The target is the relaxosome protein TraY from Vibrio ichthyoenteri.

Target sequence: MIPTTGTRYTEDMTTYRQINVALSRDYVETLNNAATCSYRSLRSETTLRIEDYLGSFDGRLTDEIDEFIFLKKDIGTYITCSLTKETNENLNRLVSKINDRREKPTSKSIIAGCCLAYHLTKYLVIGCKGFKQ

Starting binder sequence: QSRSERLAKRIREIGREFKKENPNSKSSQEFFDFLAKKTGKSVAEILAEAAADEDEPDALPRIVATILKTMYDLGMSKGYIKDLLKVLAQVQ

Here is the predicted structure of the unmutated complex.
Amino acid sequence: MIPTTGTRYTEDMTTYRQINVALSRDYVETLNNAATCSYRSLRSETTLRIEDYLGSFDGRLTDEIDEFIFLKKDIGTYITCSLTKETNENLNRLVSKINDRREKPTSKSIIAGCCLAYHLTKYLVIGCKGFKQ
Amino acid sequence: QSRSERLAKRIREIGREFKKENPNSKSSQEFFDFLAKKTGKSVAEILAEAAADEDEPDALPRIVATILKTMYDLGMSKGYIKDLLKVLAQVQ
């Protein structure tokens, strides 16, 4: 008999979704610096920034991410991170809104990478100053 | 229309002027110099003012995205994103 009690203790953790974030090559150094400054792993830094971005998401930010889609031209790294269920659902809504306007759909990982690049642009130097005080 | 939206529109217009006047240029620095000539402000000053705009918290990323997209459309040499991000790092 295979026990399921371990699954039950991780159900709160199973409300999280693993995603891959495809970050533009030209933002890789910026992400590394932000993570180093904050004493976080790249995974943790990515997760926190995407959670912060999509926690405040509204329709105006869709247009701003649309402007960043050209970053898909040159991907430098993929970061695996875990999002809350709510943030993942917000990301899926963003993906749907962007792709409704495009002839060829852009992947979720690329759009997440644009969200990360946007957030890094806003909080570039001392990546956590003014962010997550 | 907000201040950053007006500035973004102006930057796109300047990009079109740069293309007309410098059709073979792929130099980020030539474009930054042209931007400075047309606006009266260095790119660093443009970004610093956008970062300091308390009424528009998204002004900085909007202006950065606009400049980057303009440079992309102009066909700037590889590394143009890093060139702008270096200027941005100096501002902060």

All structures and binding outcomes here are computed predictions, with no experiment behind them.

## Mutant 1: A89E

Binder A89, in helix 5, only grazes target L124. Modeling suggests that the binder retains its affinity upon A89E. The glutamate makes the same glancing contact, so this position probably lies at the rim, where a charge can face solvent. The starting design remains the parent, the best design so far and the one to which mutations are added.

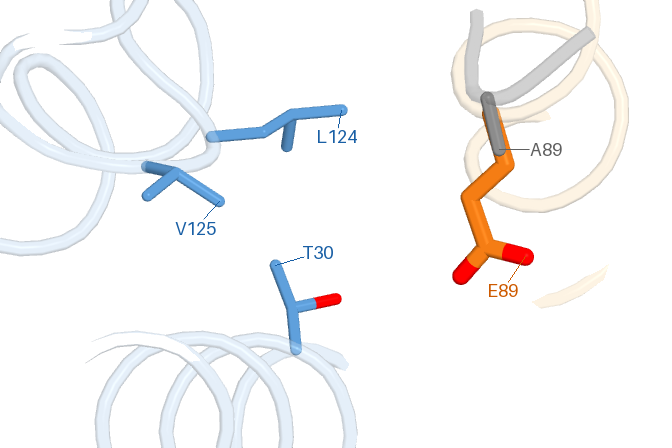
A89E near target T30, L124 and V125, with the old side chain gray, the new one orange and target residues blue. Here and below, any dashes link polar atoms that lie close in one sampled model; a bond that most other predictions lack is treated as absent in the text.

## Mutant 2: K69L

Binder K69, in helix 4, rests against target F70. Compared with the parent, K69L is predicted to reduce affinity sharply. No reliable binding pose emerges. Leucine is hydrophobic enough for an aromatic neighbor, so the missing ingredient may be lysine's reach or its positive charge.

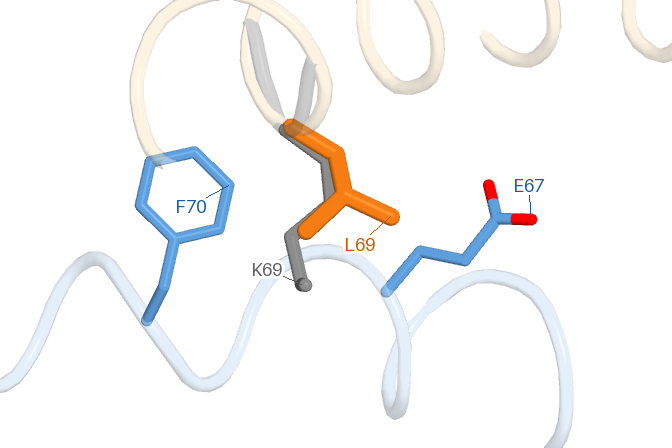
K69L overlaid on the parent's pose, with target E67 and F70.

## Mutant 3: P61H/I81N

Binder P61, in helix 4, sits against target Y118 and K122, while I81 in helix 5 touches target D26. P61H/I81N is expected to weaken the complex greatly. The binder's placement becomes uncertain. Both mutations exchange a nonpolar side chain for a polar one, and either could be responsible.

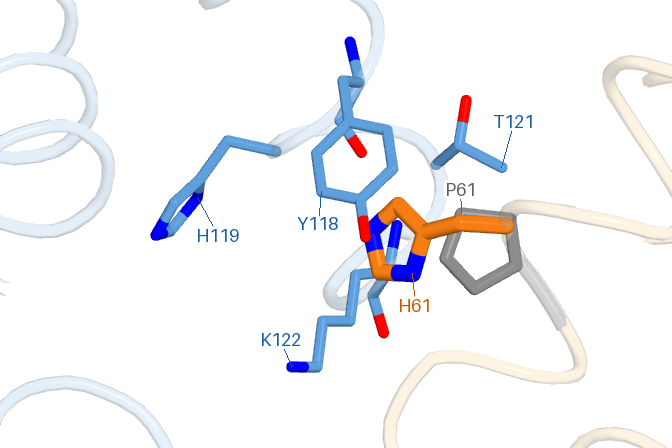
P61H overlaid on the parent's pose, with target Y118, H119, T121 and K122.

## Mutant 4: L85E

Binder L85, in helix 5, lies against the ring of target Y27. Predicted binding after L85E is far worse than the parent's, and the complex cannot be modeled with confidence. Glutamate probably covers the ring poorly, and it would bring a negative charge close to target D26.

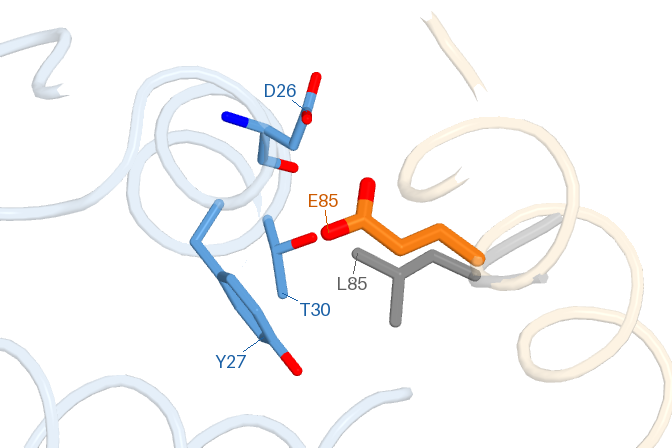
L85E overlaid on the parent's pose, with target D26, Y27 and T30.

## Mutant 5: A51K/V64F

Binder A51, in helix 3, has no lasting contact with the target, and V64 in helix 4 touches target T121. The binder with A51K/V64F is predicted to outbind the parent.

K51 stays off the interface, and F64 keeps the T121 contact. Elsewhere, binder D58 gains contact with target E64, binder I81 reaches target Y27, and binder K82 forms a backbone hydrogen bond with target D26. The larger ring may seat the binder better, though the two mutations are not separated. This mutant becomes the parent.

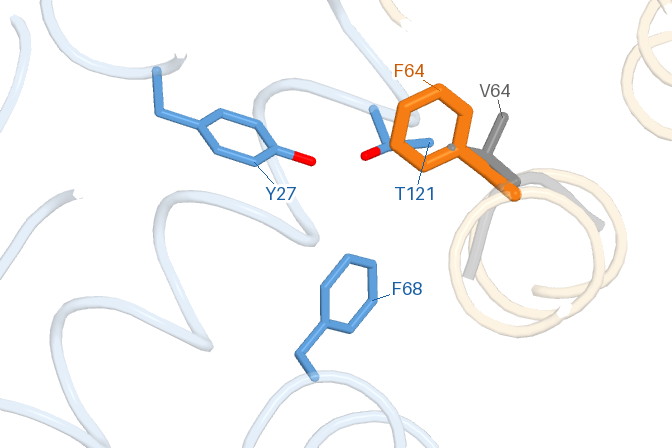
V64F with target Y27, F68 and T121.

## Mutant 6: D58K/P61I

Binder D58, in a loop, forms salt bridges with target R60 and K122, hydrogen-bonds to Y118 and lies against the like-charged E64. Binder P61 contacts target Y118 and K122. In the prediction, D58K/P61I may well bind far less tightly than the parent.

K58 keeps only the E64 contact. I61 spreads over target E64, F68, Y118, T121 and K122, while binder K82 lets go of target D26. The broader packing apparently cannot offset the lost polar interactions, although either mutation could be at fault.

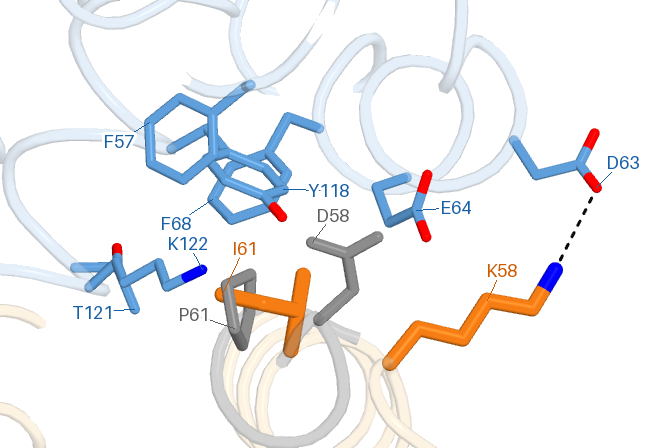
D58K/P61I with target residues including E64, F68, Y118, T121 and K122.

## Mutant 7: F64L/L88I

Binder F64 and L88, the latter in helix 5, both touch target T121. Modeling suggests that the binder loses much of its affinity upon F64L/L88I.

L64 still reaches T121, but I88 shifts to target V125. Binder D58 comes away from target E64, and binder K82 from target D26. Both replacements are hydrophobic, which suggests that size or shape matters at one or both sites.

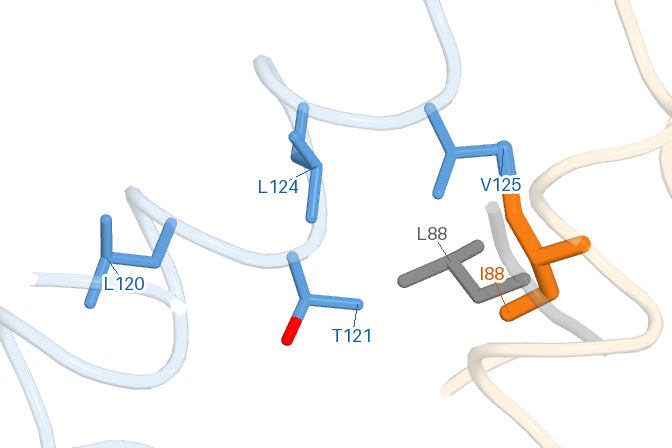
L88I with target L120, T121, L124 and V125.

## Mutant 8: K69R

Binder K69 leans on target F70. Compared with the parent, K69R is predicted to preserve affinity. Arginine keeps that contact and, unlike leucine, shares lysine's length and charge, which may suit a site near target E67. The parent keeps its lysine.

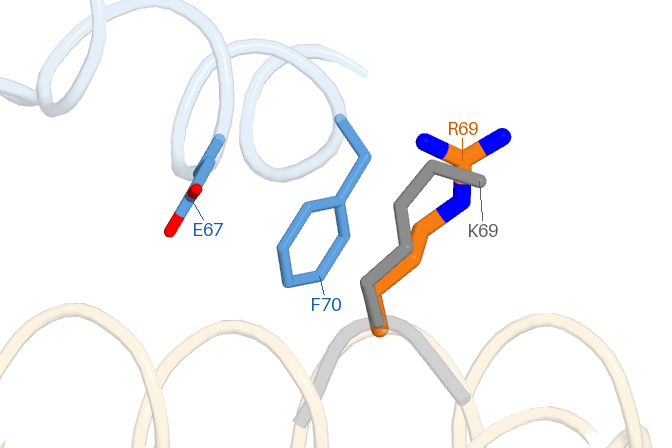
K69R with target E67 and F70.

## Mutant 9: G79A/L85F

Binder G79, in a loop, brushes target D26, and L85 contacts target Y27. G79A/L85F is expected to weaken the complex.

A79 makes no consistent contact, while F85 touches both D26 and Y27. The ring may be too bulky here, or the loop may need glycine's flexibility; the contacts do not settle which. The parent is retained.

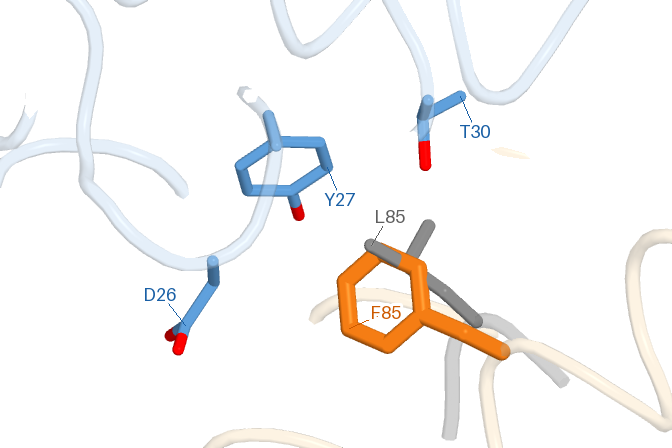
L85F with target D26, Y27 and T30.

## Mutant 10: A65N/I81N

Binder A65, in helix 4, fits against target E67 and F68, and I81 touches target D26, Y27 and D74. Predicted binding after A65N/I81N is far worse than the parent's, with no dependable docking arrangement. Burying asparagine without hydrogen-bond partners could be costly at either site. Both mutants carrying I81N fare badly, but neither isolates it.

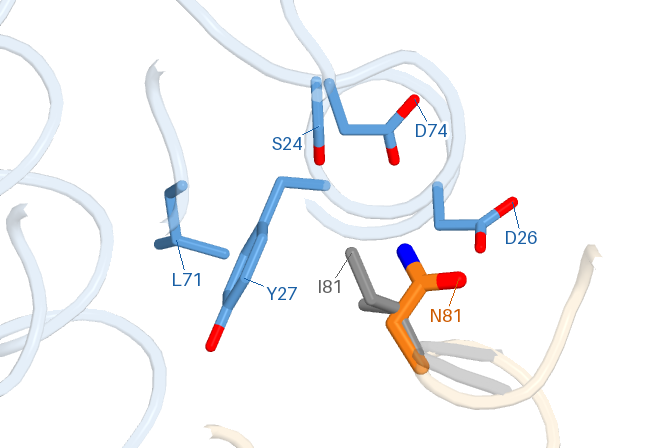
I81N overlaid on the parent's pose, with target S24, D26, Y27, L71 and D74.

## Mutant 11: D58G/L85Y

Binder D58 pairs with target R60 and K122, hydrogen-bonds to Y118 and abuts E64; binder L85 covers target Y27. The binder with D58G/L85Y is predicted to underperform the parent by a wide margin, and its pose is unresolved. Glycine cannot make aspartate's salt bridges, and tyrosine may crowd the space that leucine fills. Either could explain the drop.

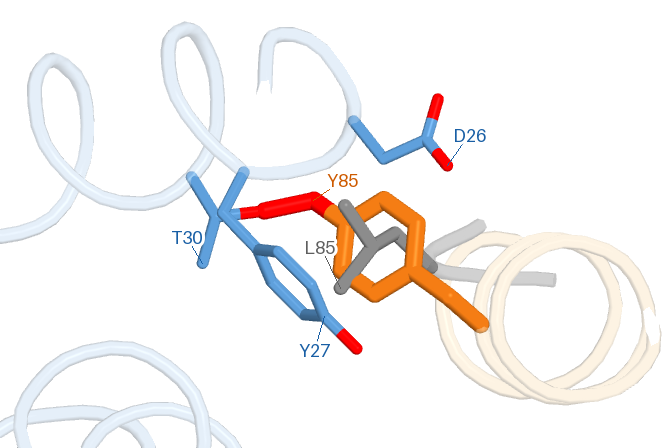
L85Y with target D26, Y27 and T30.

## Mutant 12: P61N/K82A

Binder P61 meets target Y118 and K122. Binder K82, in helix 5, touches target D26, shares a backbone hydrogen bond with it and forms a salt bridge with target E29. As modeled, P61N/K82A may well bind much less tightly than the parent.

N61 keeps both contacts and adds a hydrogen bond to the Y118 backbone. A82 only skims D26 and has no salt bridge, and binder A65 loses target E67. Removing lysine from an acidic patch is a plausible cause, as is losing proline's rigidity.

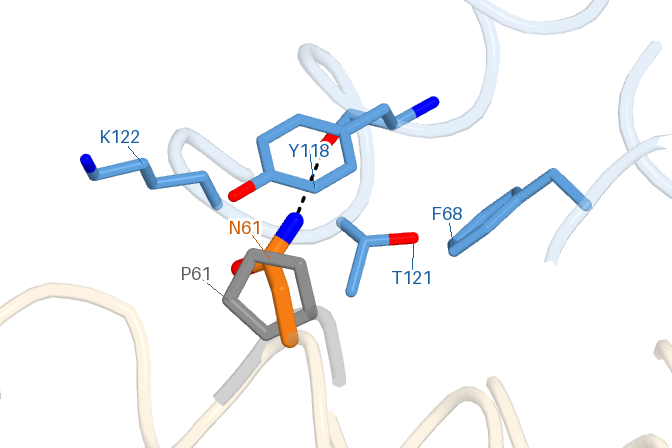
P61N with target F68, Y118, T121 and K122.

## Mutant 13: A65L

Binder A65 nestles against target E67 and F68. Modeling suggests that the binder loses affinity upon A65L.

Leucine touches the same residues, but binder D58 loses contact with target E64 and binder K82 loses its hydrogen bond with target D26. The extra bulk probably pushes the partners apart, a reading also consistent with the mutant carrying A65N. Alanine stays in the parent.

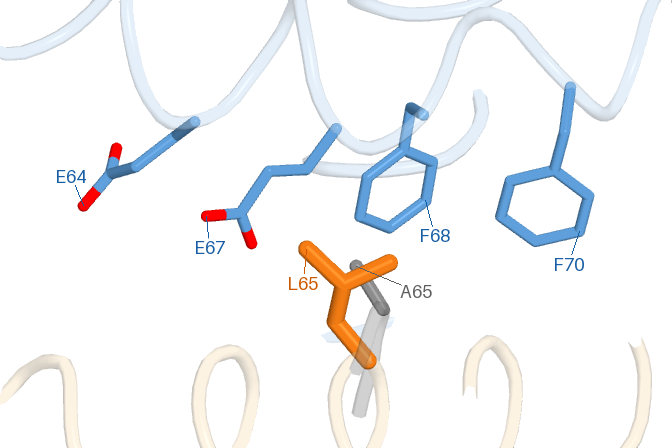
A65L with target E64, E67, F68 and F70.

## Mutant 14: L60Y/A89V

Binder L60, in helix 4, contacts target T121, and A89 sits at the edge of target L124. Compared with the parent, L60Y/A89V is predicted to reduce affinity severely.

Y60 touches target T121 and K122, while V89 has no regular contact. Binder D58 loses its Y118 hydrogen bond and E64 contact on the target, and binder A65 loses target E67. Tyrosine may disturb the adjacent loop, though valine's poorer fit in helices could also contribute.

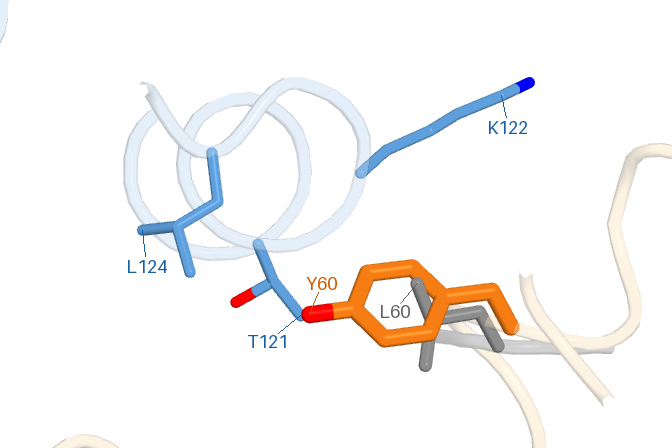
L60Y with target T121, K122 and L124.

## Mutant 15: L68A

Binder L68, in helix 4, presses on target F70. L68A is expected to strengthen the complex.

Alanine still touches F70, and binder I81 now reaches that ring too, giving up target Y27. Binder K82 loses its hydrogen bond with target D26 and its salt bridge with E29, so neither seems essential. The smaller side chain probably lets F70 settle between helices 4 and 5. This mutant becomes the parent.

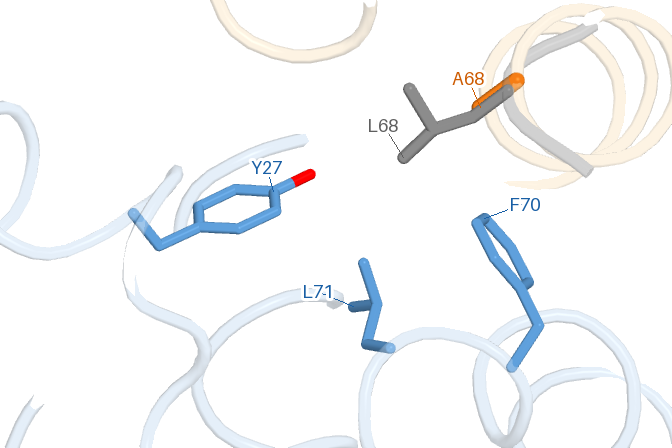
L68A with target Y27, F70 and L71.

## Mutant 16: F64L/Y80H

Binder F64 rests on target T121, and Y80 in helix 5 lightly touches target F70. Predicted binding after F64L/Y80H falls far below the parent's, and no convincing complex forms in the model. Both mutants with F64L do poorly, hinting that the ring matters, but each carries a second mutation.

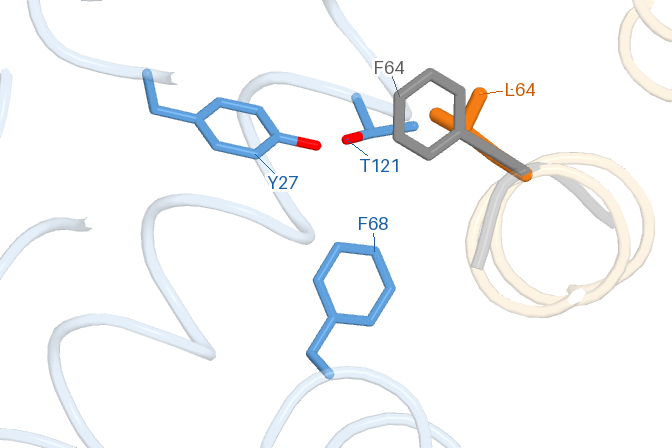
F64L overlaid on the parent's pose, with target Y27, F68 and T121.

## Mutant 17: D58Y/I81R

Binder D58 bridges to target R60 and K122, lies near E64, and both touches and hydrogen-bonds to Y118. Binder I81 contacts target D26 and F70. The binder with D58Y/I81R is predicted to underperform the parent badly, and it cannot be positioned reliably. Tyrosine removes the charge pairing, while arginine puts a long, charged side chain beside F70. Either may be disruptive.

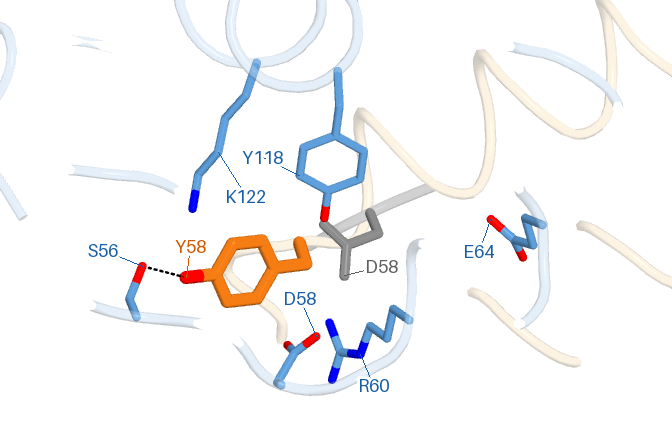
D58Y overlaid on the parent's pose, with target residues including R60, E64, Y118 and K122.

## Mutant 18: A52S/L88R

Binder A52, in helix 3, makes no stable target contact, and L88 lies against target T121 and L124. By prediction, A52S/L88R may well bind more tightly than the parent.

S52 remains off the interface. R88 keeps the L124 contact and hydrogen-bonds to the backbone of target T121 and K122. Binder F64, K69 and Y80 gain packing against target F68, E67 and F70, respectively. Binder D58 moves away from target E64 and loses its Y118 hydrogen bond, and binder P61 loses a contact with target F68. Arginine probably caps the exposed carbonyls at the end of the target helix, though A52S is not tested separately. Both mutations are kept.

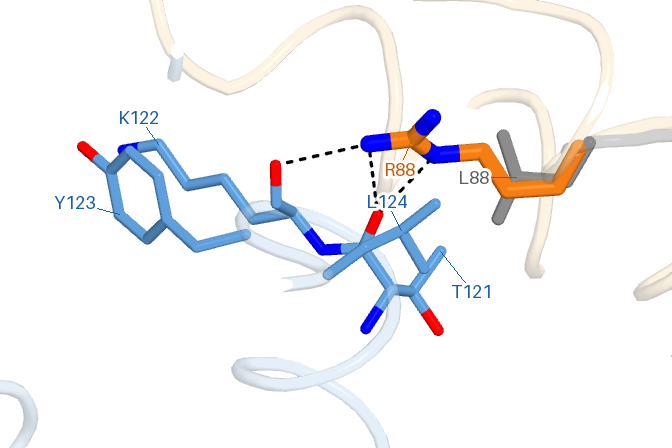
L88R with target T121, K122, Y123 and L124.

## What the target wants

The best design overall carries A51K/A52S/V64F/L68A/L88R. It is predicted to bind far better than the starting design, and its interface is modeled with confidence.

Final binder sequence: QSRSERLAKRIREIGREFKKENPNSKSSQEFFDFLAKKTGKSVAEILAEAKSDEDEPDALPRIFATIAKTMYDLGMSKGYIKDLLKVRAQVQ

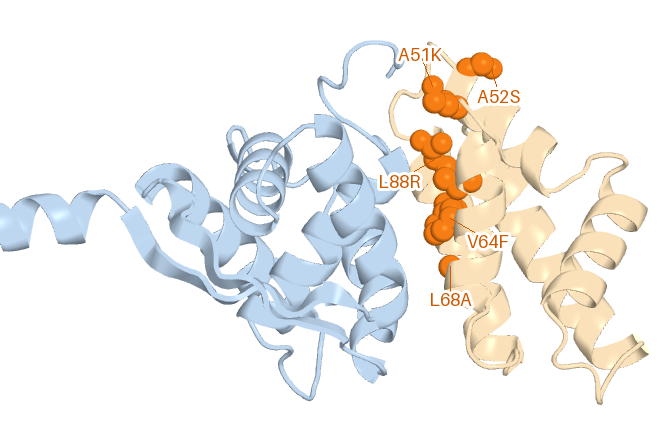
The final complex, with the target pale blue, the binder pale orange and side chains that differ from the start as orange spheres.

The predictions favor close packing by binder helices 4 and 5 around the target's aromatic residues. Target F70 is surrounded by binder A68, K69, Y72, Y80 and I81. Small side chains suit binder positions 65 and 68, which face target F68 and F70, and a long, positive one suits position 69. The best design also has phenylalanine at 64 against target F68 and T121, isoleucine at 81 and leucine at 85 against target Y27, and proline at 61 against target Y118 and K122.

Around this core, the favored arrangement has polar anchors. Binder R88 reaches the backbone of target T121 and K122, and binder D58 pairs with target K122. Binder R62 and R12 form salt bridges with target E64 and E67, although neither is mutated here.

The clearest things to avoid, from single mutations, are leucine at binder position 65, 68 or 69 and glutamate at 85. Double mutants also argue, less directly, against replacing binder D58, P61 or F64, putting polar residues at 81, or putting aromatic ones at 60 or 85. A side chain that touches more of the target does not necessarily improve predicted binding, so each mutation needs judging by its effect on the whole interface.